Target, arginine decarboxylase from Sulfoacidibacillus: MTFIHDIQEGVRHGIELEETSSETCICSVVTHEVTMYCNTLDDTETLHREIPEIAQHALIGVIFSRVPLHSFAVSETTRGVLHGLVCAGLDVSYVTRSVSQGIREALSLYDRYSPEMEQAIHQGVQQALRDLGMKRLEDDQALDLPGYFVNQTATFGLARF

Starting design, a 63-residue minibinder: DAARSREEGRRVYRQYRAILYALKARSGRPISPEAYQAIFDVMLPVLRRIKRENRERRRRERR

The two are predicted to dock like this:
């Protein structure tokens, strides 16, 4: 029995715990669960190999939750996986394709892949890159913007891990 | 030994999940985002410590 299935249960349970605004909690819940899972792994090589499966299991957790699988849910899941991987120490620019492939595979497994869902994946990636690119840009120009950087970190919720 | 250290990390991850579930079960209400974050903030350092200690142990065993 593989431990990676615990990501599915963690995401499903986390969403169910916050039932009052389920779609809006997806990114945060997925970020938490991916970060925790990745920190159970001993080495970066294993983590890199598992990225598509991590993404796949995260979306499967959303699919089995009470949240309807709308394009926003897919976008927020994609965004959350990328944030969690960054919180675990990976560079977002090198993992976007692997994350997208895992989300795509989970959608295909449940006959939910479509042009709309592909666009949702793309939007989730672009939002994560914007979140992190904005952080990186502000760090490069950060002498006068510590408050702004703090606000962007608070928006991400978990970027400081 | 590597299998044991992965099992320890997995146990802490499952404990983290169990704490979140127990908070909802005890209160009968959804957990706030702040409470979720607080549990995460307590438990993530525990996992990171286990990971660091395992890395240090493996380094010693290679000598």
């Amino acid at each position: 029995m593989t431990f990676i299935h615990d990501i599915q249960e963690g995401v499903r349970h986390g969403i169910e715990l916050e039932e009052t605004s389920s779609e809006t909690c997806i990114c945060s819940v997925v970020t938490h669960e991916v970060t925790m899972y990745c920190n159970t792994l001993d080495d970066t090589e294993t983590l890199h190999r598992e990225i598509p499966e991590i993404a796949q299991h995260a979306l499967i957790g959303v699919i089995f939750s009470r949240v309807p699988l709308h394009s926003f849910a897919v976008s927020e899941t994609t965004r959350g996986v990328l944030h969690g991987l960054v919180c675990a120490g990976l560079d977002v620019s090198y993992v976007t394709r692997s994350v997208s492939q895992g989300i795509r595979e989970a959608l295909s497994l449940y006959d939910r892949y479509s042009p709309e869902m592909e666009q949702a994946i793309h939007q989730g990636v672009q939002q994560a890159l914007r979140d992190l690119g904005m952080k990186r840009l502000e760090d490069d120009q950060a002498l006068d913007l510590p408050g702004y950087f703090v606000n962007q970190t608070a928006t991400f919720g978990l970027a400081r891990f | 030994d590597a299998a044991r250290s992965r099992e320890e990390g997995r146990r802490v991850y499952r404990q983290y999940r169990a704490i979140l579930y127990a908070l909802k079960a005890r209160s009968g209400r959804p957990i706030s985002p702040e409470a979720y974050q607080a549990i995460f903030d307590v438990m993530l350092p525990v996992l990171r410590r286990i990971k660091r200690e395992n890395r240090e142990r493996r380094r010693r065993e290679r000598r």

The binder laid two helices and their connecting loop across a largely helical site. Its first helix met target Phe3, Asp6, Glu33 and Met36, its loop met target Leu17, and its second helix followed the target from His32 to Asp42. All structures and binding outcomes here were predictions, with no experimental measurements behind them.

## Mutant 1

As a result of Tyr13 to Met, Tyr36 to Phe and Phe40 to Asn, predicted affinity fell sharply. No reliable bound structure emerged. Both tyrosines had hydrogen-bonded to target Glu33, and binder Phe40 had covered target His32, Thr35 and Met36. Losing two hydroxyls and two rings probably mattered, though the mutations could not be judged separately.

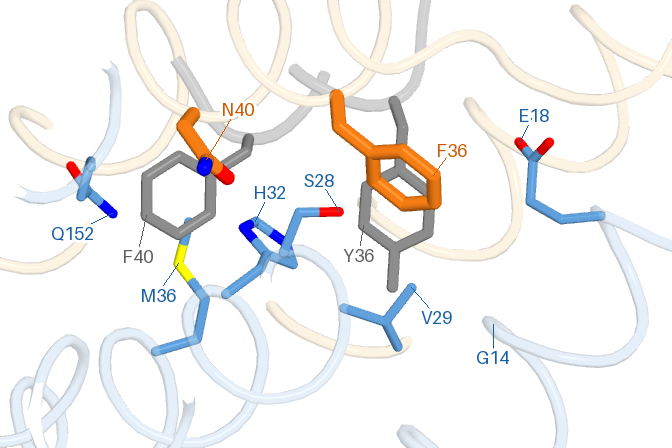
Tyr36 to Phe and Phe40 to Asn near target Glu18, Val29, His32 and Met36, with old side chains gray, new ones orange and target residues blue. Each close-up shows one of several predicted models, with close polar atoms joined by dashes; the text follows the consensus of the predictions, so the two can differ.

## Mutant 2

Predicted binding after Tyr16 to Glu was much weaker than for the current lead, still the starting design. The binder could not be placed with confidence. Its tyrosine had hydrogen-bonded to target Glu33 and rested against Met36, so glutamate probably both removed packing and set one negative charge against another.

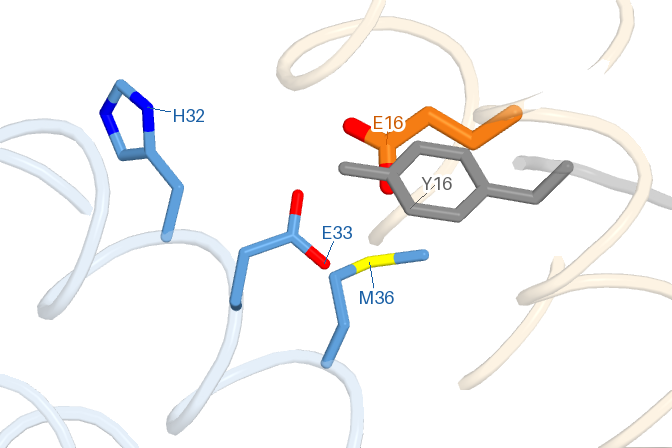
Tyr16 to Glu beside target His32, Glu33 and Met36.

## Mutant 3

With Leu44 to Phe, the modelled complex seemed more loosely bound. The ring kept leucine's contacts with target Thr35, Met36 and Asn39 and also reached Pro146. Meanwhile, binder Arg48 traded a hydrogen bond to the target Cys87 backbone for one to Asn39. The extra bulk may have disturbed an already snug fit.

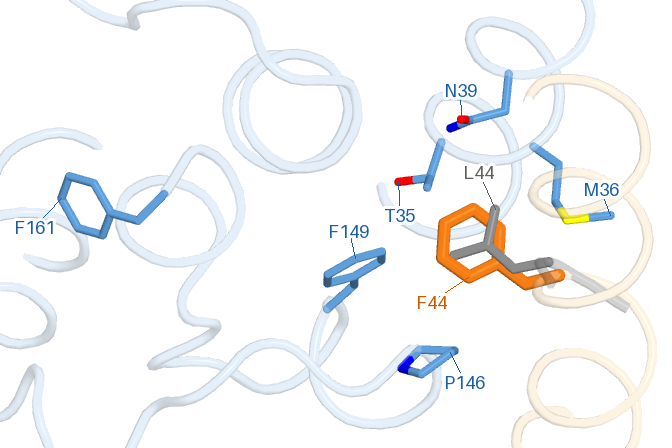
Leu44 to Phe among target Thr35, Met36, Asn39 and Pro146.

## Mutant 4

The predicted effect of Ser5 to Ala, Arg17 to Tyr and Arg58 to Val on binding was strongly negative. The binding arrangement became uncertain. Binder Arg17 had formed a salt bridge with target Glu33, while Arg58 had leaned on target Asp42 and Ser5 had grazed it. Removing two positive charges near acidic residues was a plausible cause, but no mutation was isolated.

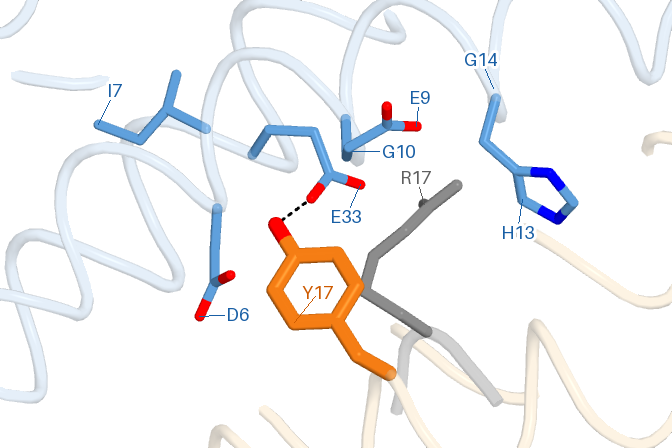
Arg17 to Tyr near target Asp6, Gly10 and Glu33.

## Mutant 5

Pro30 to Leu was predicted to be roughly affinity-neutral. The binder's loop proline had only brushed target Leu17, Glu18 and Glu19, whereas leucine packed against all three. Binder Tyr36 lost its contact with target Glu18, perhaps offsetting the gain. The mutation was not kept.

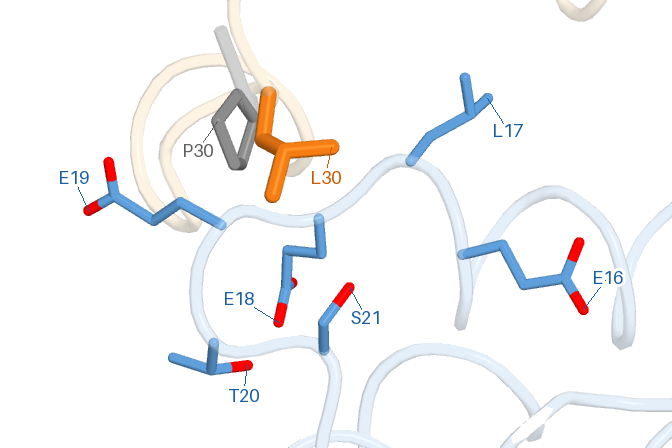
Pro30 to Leu beside target Leu17, Glu18 and Glu19.

## Mutant 6

In terms of predicted binding, Pro30 to Ile was a step backward from the current lead. Isoleucine reached the same three target residues as leucine had. Binder Tyr36 exchanged target Glu18 for Leu17, and binder Tyr13 lost target Phe3. Branching close to the backbone may have suited this loop less well than leucine's shape.

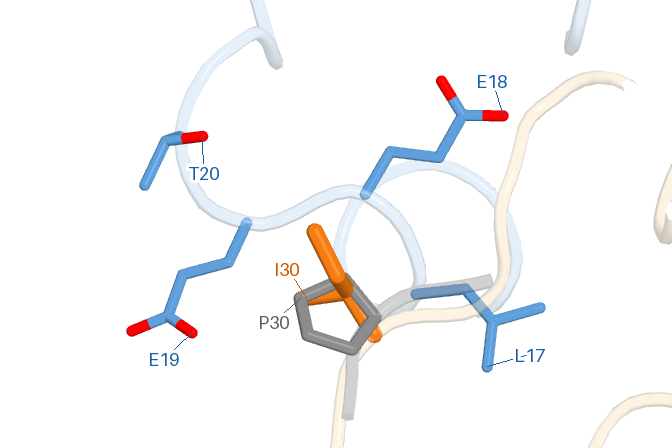
Pro30 to Ile beside target Leu17, Glu18 and Glu19.

## Mutant 7

As a result of Arg17 to Lys, computed affinity decreased. Lysine preserved the salt bridge with target Glu33 and hydrogen-bonded to the backbone of Gly10, where arginine had packed. Binder Tyr21 also gained a hydrogen bond to target His13. These contacts did not explain the decline, but positive charge alone was apparently insufficient.

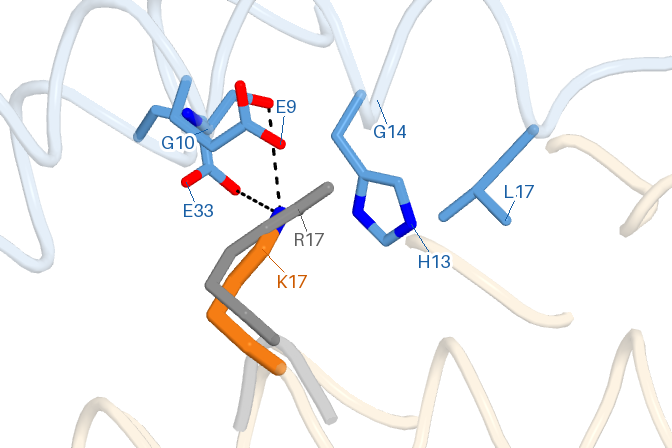
Arg17 to Lys near target Gly10, His13 and Glu33.

## Mutant 8

Predicted binding after Tyr13 to Trp was stronger, and this mutant became the current lead. Tryptophan retained the hydrogen bond to target Glu33 and the packing on Asp6 and Met36. It gave up target Phe3 and a hydrogen bond to the Asp6 backbone, but reached Ile7 and Tyr37. The larger ring probably filled this hydrophobic patch better while still offering a hydrogen-bond donor.

Elsewhere in the binder, Arg10 gained a salt bridge with target Asp6, Tyr16 lost its contacts with target Glu33, and Tyr36 lost target Val29.

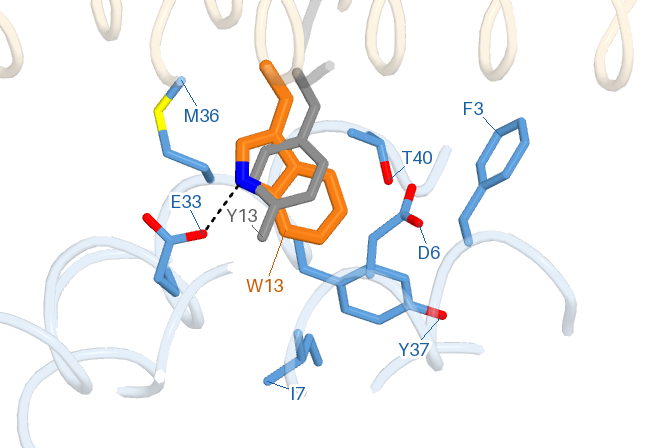
Tyr13 to Trp among target Asp6, Ile7, Glu33, Met36 and Tyr37.

## Mutant 9

With Glu7 to Arg, Arg10 to Lys and Ile31 to Tyr, the modelled complex seemed far more loosely bound. It had no dependable structure. Binder Glu7 had skimmed target Phe3, Arg10 had engaged both Phe3 and Asp6, and Ile31 had held target Leu17 through packing and a backbone hydrogen bond. Disruption at either end could have been responsible.

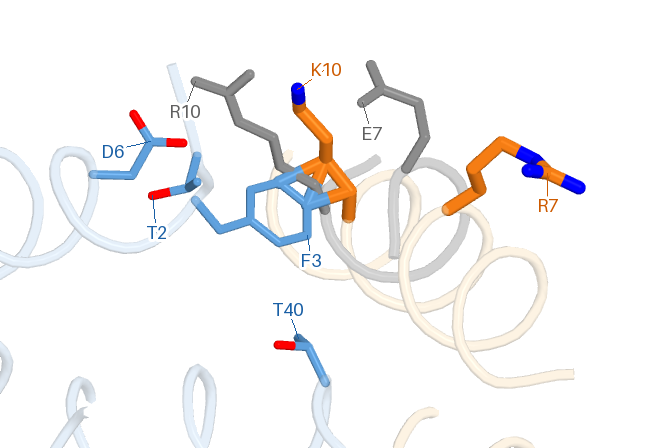
Arg10 to Lys and Glu7 to Arg near target Phe3 and Asp6.

## Mutant 10

The computed effect of Tyr21 to Glu on binding was strongly negative. Both side chains packed against target His13, so the contacts left the drop unexplained. One possibility was that another negative charge was unwelcome facing such an acidic site.

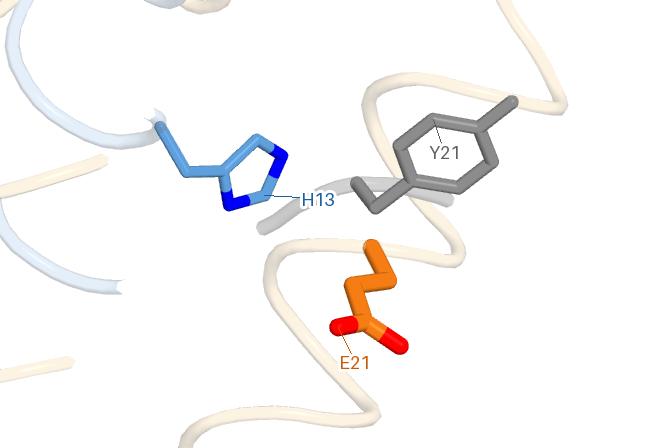
Tyr21 to Glu beside target His13.

## Mutant 11

Ile31 to Val was predicted to leave affinity about the same and was not retained. The smaller side chain lost its packing on target Leu17, but the hydrogen bond between the two backbones survived. That bond may have mattered more than the extra carbon.

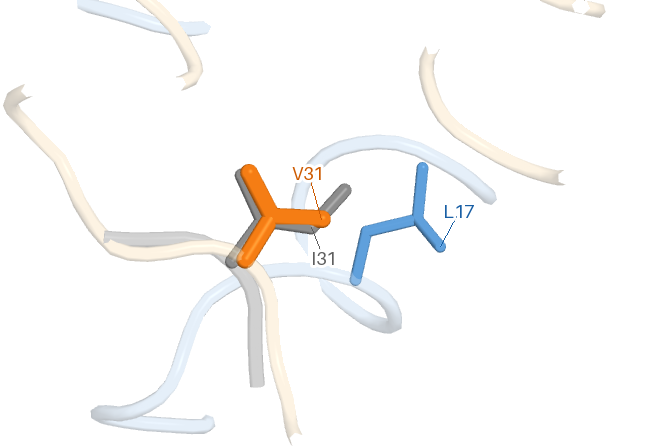
Ile31 to Val beside target Leu17.

## Mutant 12

In terms of predicted binding, Gln37 to Ile was a large step backward. Glutamine had hydrogen-bonded to target His32, which isoleucine's side chain could not do, and the position lost steady contact with the target. Binder Tyr36 also lost target Gly14. New contacts from binder Lys24 to the target Glu16 backbone and from binder Leu44 to target Asn39 apparently did not compensate.

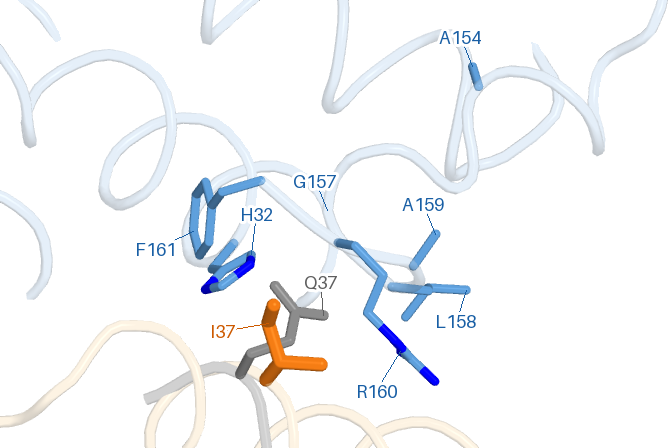
Gln37 to Ile near target His32 and the stretch from Gly157 to Phe161.

## Mutant 13

With Glu34 to Pro, predicted affinity held about steady, and the current lead was unchanged. Neither residue touched the target consistently, although binder Ile31 lost its packing on target Leu17. Proline was probably tolerated because it sat in the first turn of the second helix, where its missing backbone NH costs little.

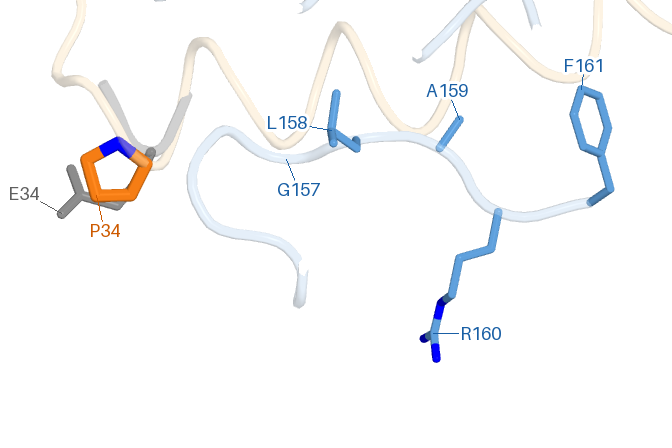
Glu34 to Pro near target Gly157 to Phe161.

## Mutant 14

Predicted binding after Gln37 to Met was weaker. Methionine packed against target His32 but did not replace the hydrogen bond. The setback was smaller than with isoleucine, suggesting that a long, flexible side chain recovered part of what glutamine's amide provided.

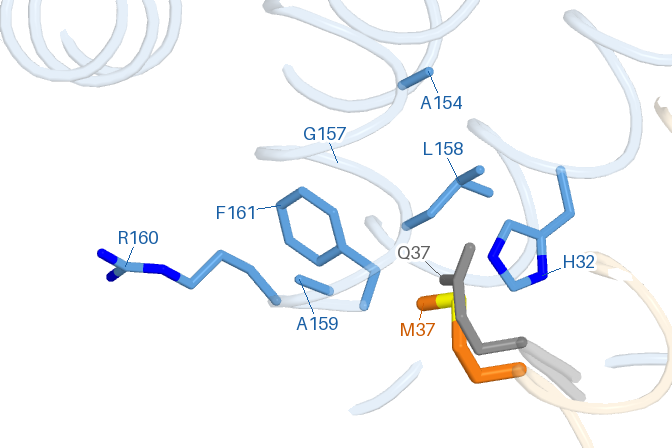
Gln37 to Met near target His32 and the stretch from Gly157 to Phe161.

## Mutant 15

With Glu7 to Tyr, the modelled complex seemed about as tightly bound as the current lead, which stayed in place. The ring turned a glancing contact with target Phe3 into real packing, and binder Arg14 gained a salt bridge with target Glu9. Why these additions brought no clear benefit was not evident from the contacts.

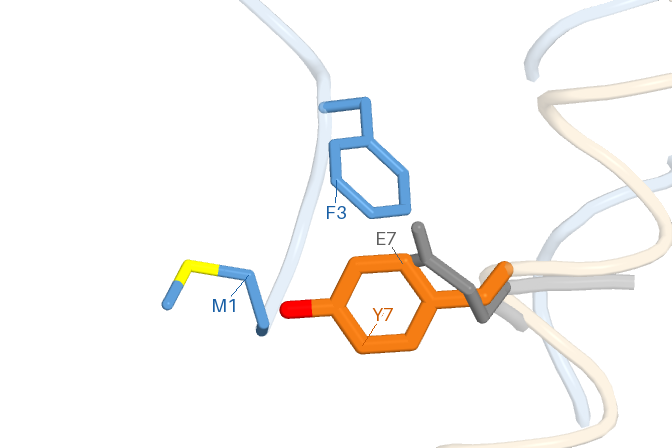
Glu7 to Tyr beside target Met1 and Phe3.

## Mutant 16

The predicted effect of Glu7 to Leu, Gly9 to Tyr and Ile31 to Val on binding was positive, and all three were carried forward. Binder Leu7 packed on target Phe3 and binder Tyr9 on target Thr40, where the old residues had made only marginal contact. Binder Val31 kept both the packing and the backbone bond with target Leu17.

Binder Arg6 and Lys51 gained hydrogen bonds to the backbones of target Thr40 and Asn39, respectively, while binder Leu47 lost target Thr40. Valine alone had been neutral, which pointed toward the first-helix mutations, but neither was tested singly.

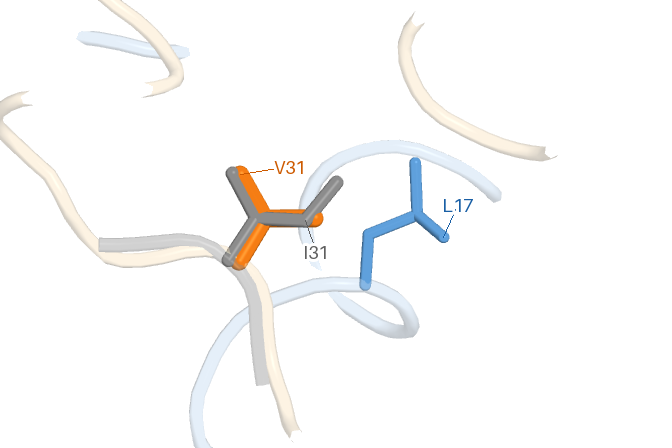
Ile31 to Val beside target Leu17.

## Mutant 17

Tyr36 to Arg was predicted to enhance affinity, and this mutant became the current lead. Arginine kept the packing on target Val29 and His32, gave up Gly14, and replaced simple contact with Glu18 by a salt bridge. Its long stem and charged tip appeared well matched to a patch with both nonpolar and acidic parts.

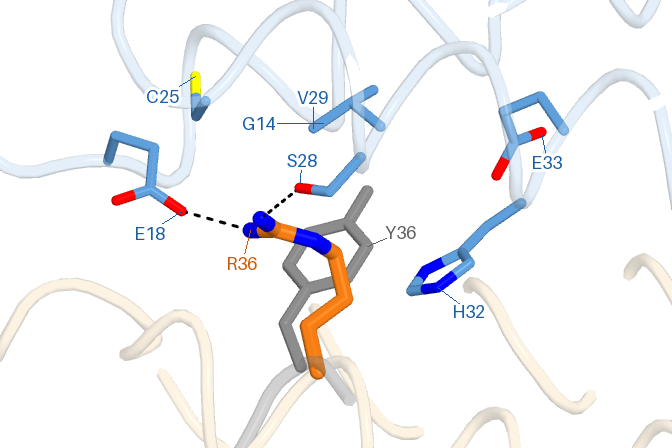
Tyr36 to Arg among target Glu18, Val29 and His32.

## Mutant 18

In terms of predicted binding, Tyr16 to Glu, Pro33 to Asn and Arg55 to Met together fell far behind the current lead. No trustworthy complex was obtained. Binder Tyr16 had packed on target Met36, whereas binder Pro33 and Arg55 had only grazed target Glu18 and Asp42, respectively. Tyr16 to Glu was the likeliest cause, having done similar damage alone in the starting design.

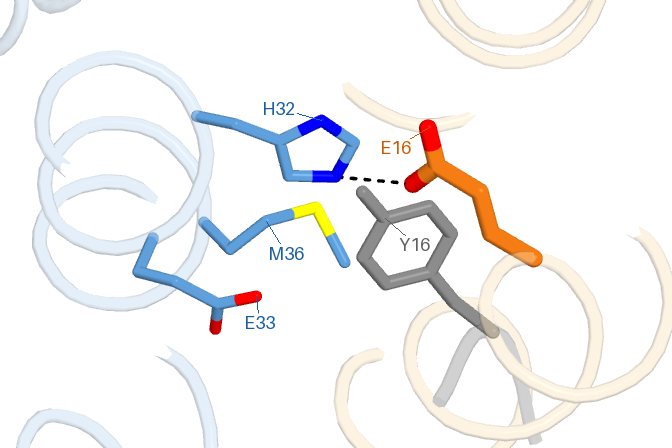
Tyr16 to Glu beside target His32, Glu33 and Met36.

## Mutant 19

As a result of Arg17 to Lys, Leu44 to Lys and Arg55 to His, predicted affinity dropped steeply. The binder's placement was unresolved. Binder Arg17 had by then been hydrogen-bonding to the target Asp6 backbone, Leu44 had packed on target Thr35, Met36 and Asn39, and Arg55 had lain at the edge of target Asp42. Lysine at position 17 had already been unfavorable alone, and a charge in leucine's place may have added to the harm.

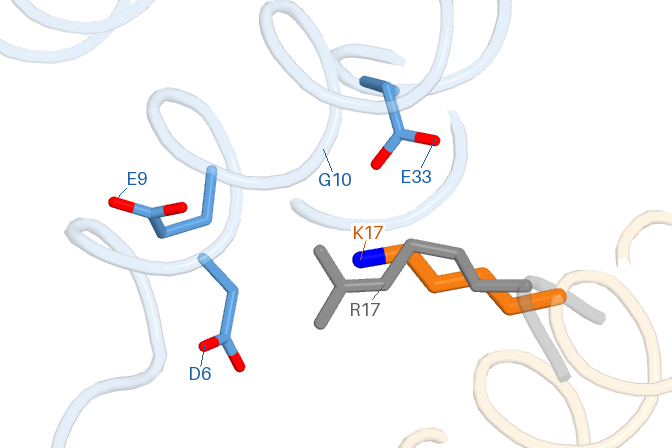
Arg17 to Lys near target Asp6, Gly10 and Glu33.

## Final design and target preferences

Mutant 17 was the best overall and was predicted to bind far better than the start, with a confidently modelled interface. It carried Glu7 to Leu, Gly9 to Tyr, Tyr13 to Trp, Ile31 to Val and Tyr36 to Arg.

Final sequence: DAARSRLEYRRVWRQYRAILYALKARSGRPVSPEARQAIFDVMLPVLRRIKRENRERRRRERR

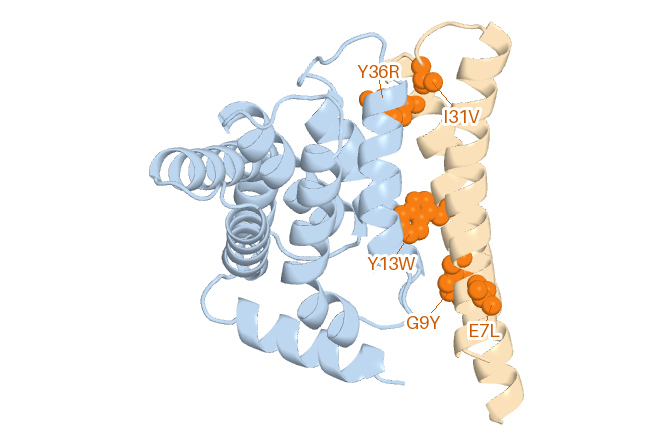
The whole final complex, with the target pale blue, the binder pale orange and side chains that differ from the start shown as orange spheres.

The predictions favored a hydrophobic cover over target Met36, supplied by binder Trp13, Tyr16, Phe40, Leu44 and Leu47. Position 13 did best with a large ring that could also hydrogen-bond to target Glu33, while position 44 preferred leucine to phenylalanine. Binder Leu7 and Tyr9 extended the packing to target Phe3 and Thr40, though they were favored only as part of a combination.

Around this core, the predictions favored specific polar partners: binder Arg36 for target Glu18, binder Gln37 for target His32, and arginine over lysine at binder position 17. Binder Arg10 paired with target Asp6, and binder Arg48 and Lys51 bonded to target Asn39. In the loop, either valine or isoleucine at position 31 preserved the backbone bond to target Leu17.

The changes to avoid, by these predictions, were glutamate at binder position 16 or 21, nonpolar replacements for Gln37, and isoleucine at position 30. Extra contact alone often brought no gain, and the favored side chains appeared to match both the shape and the polarity of the patch they faced.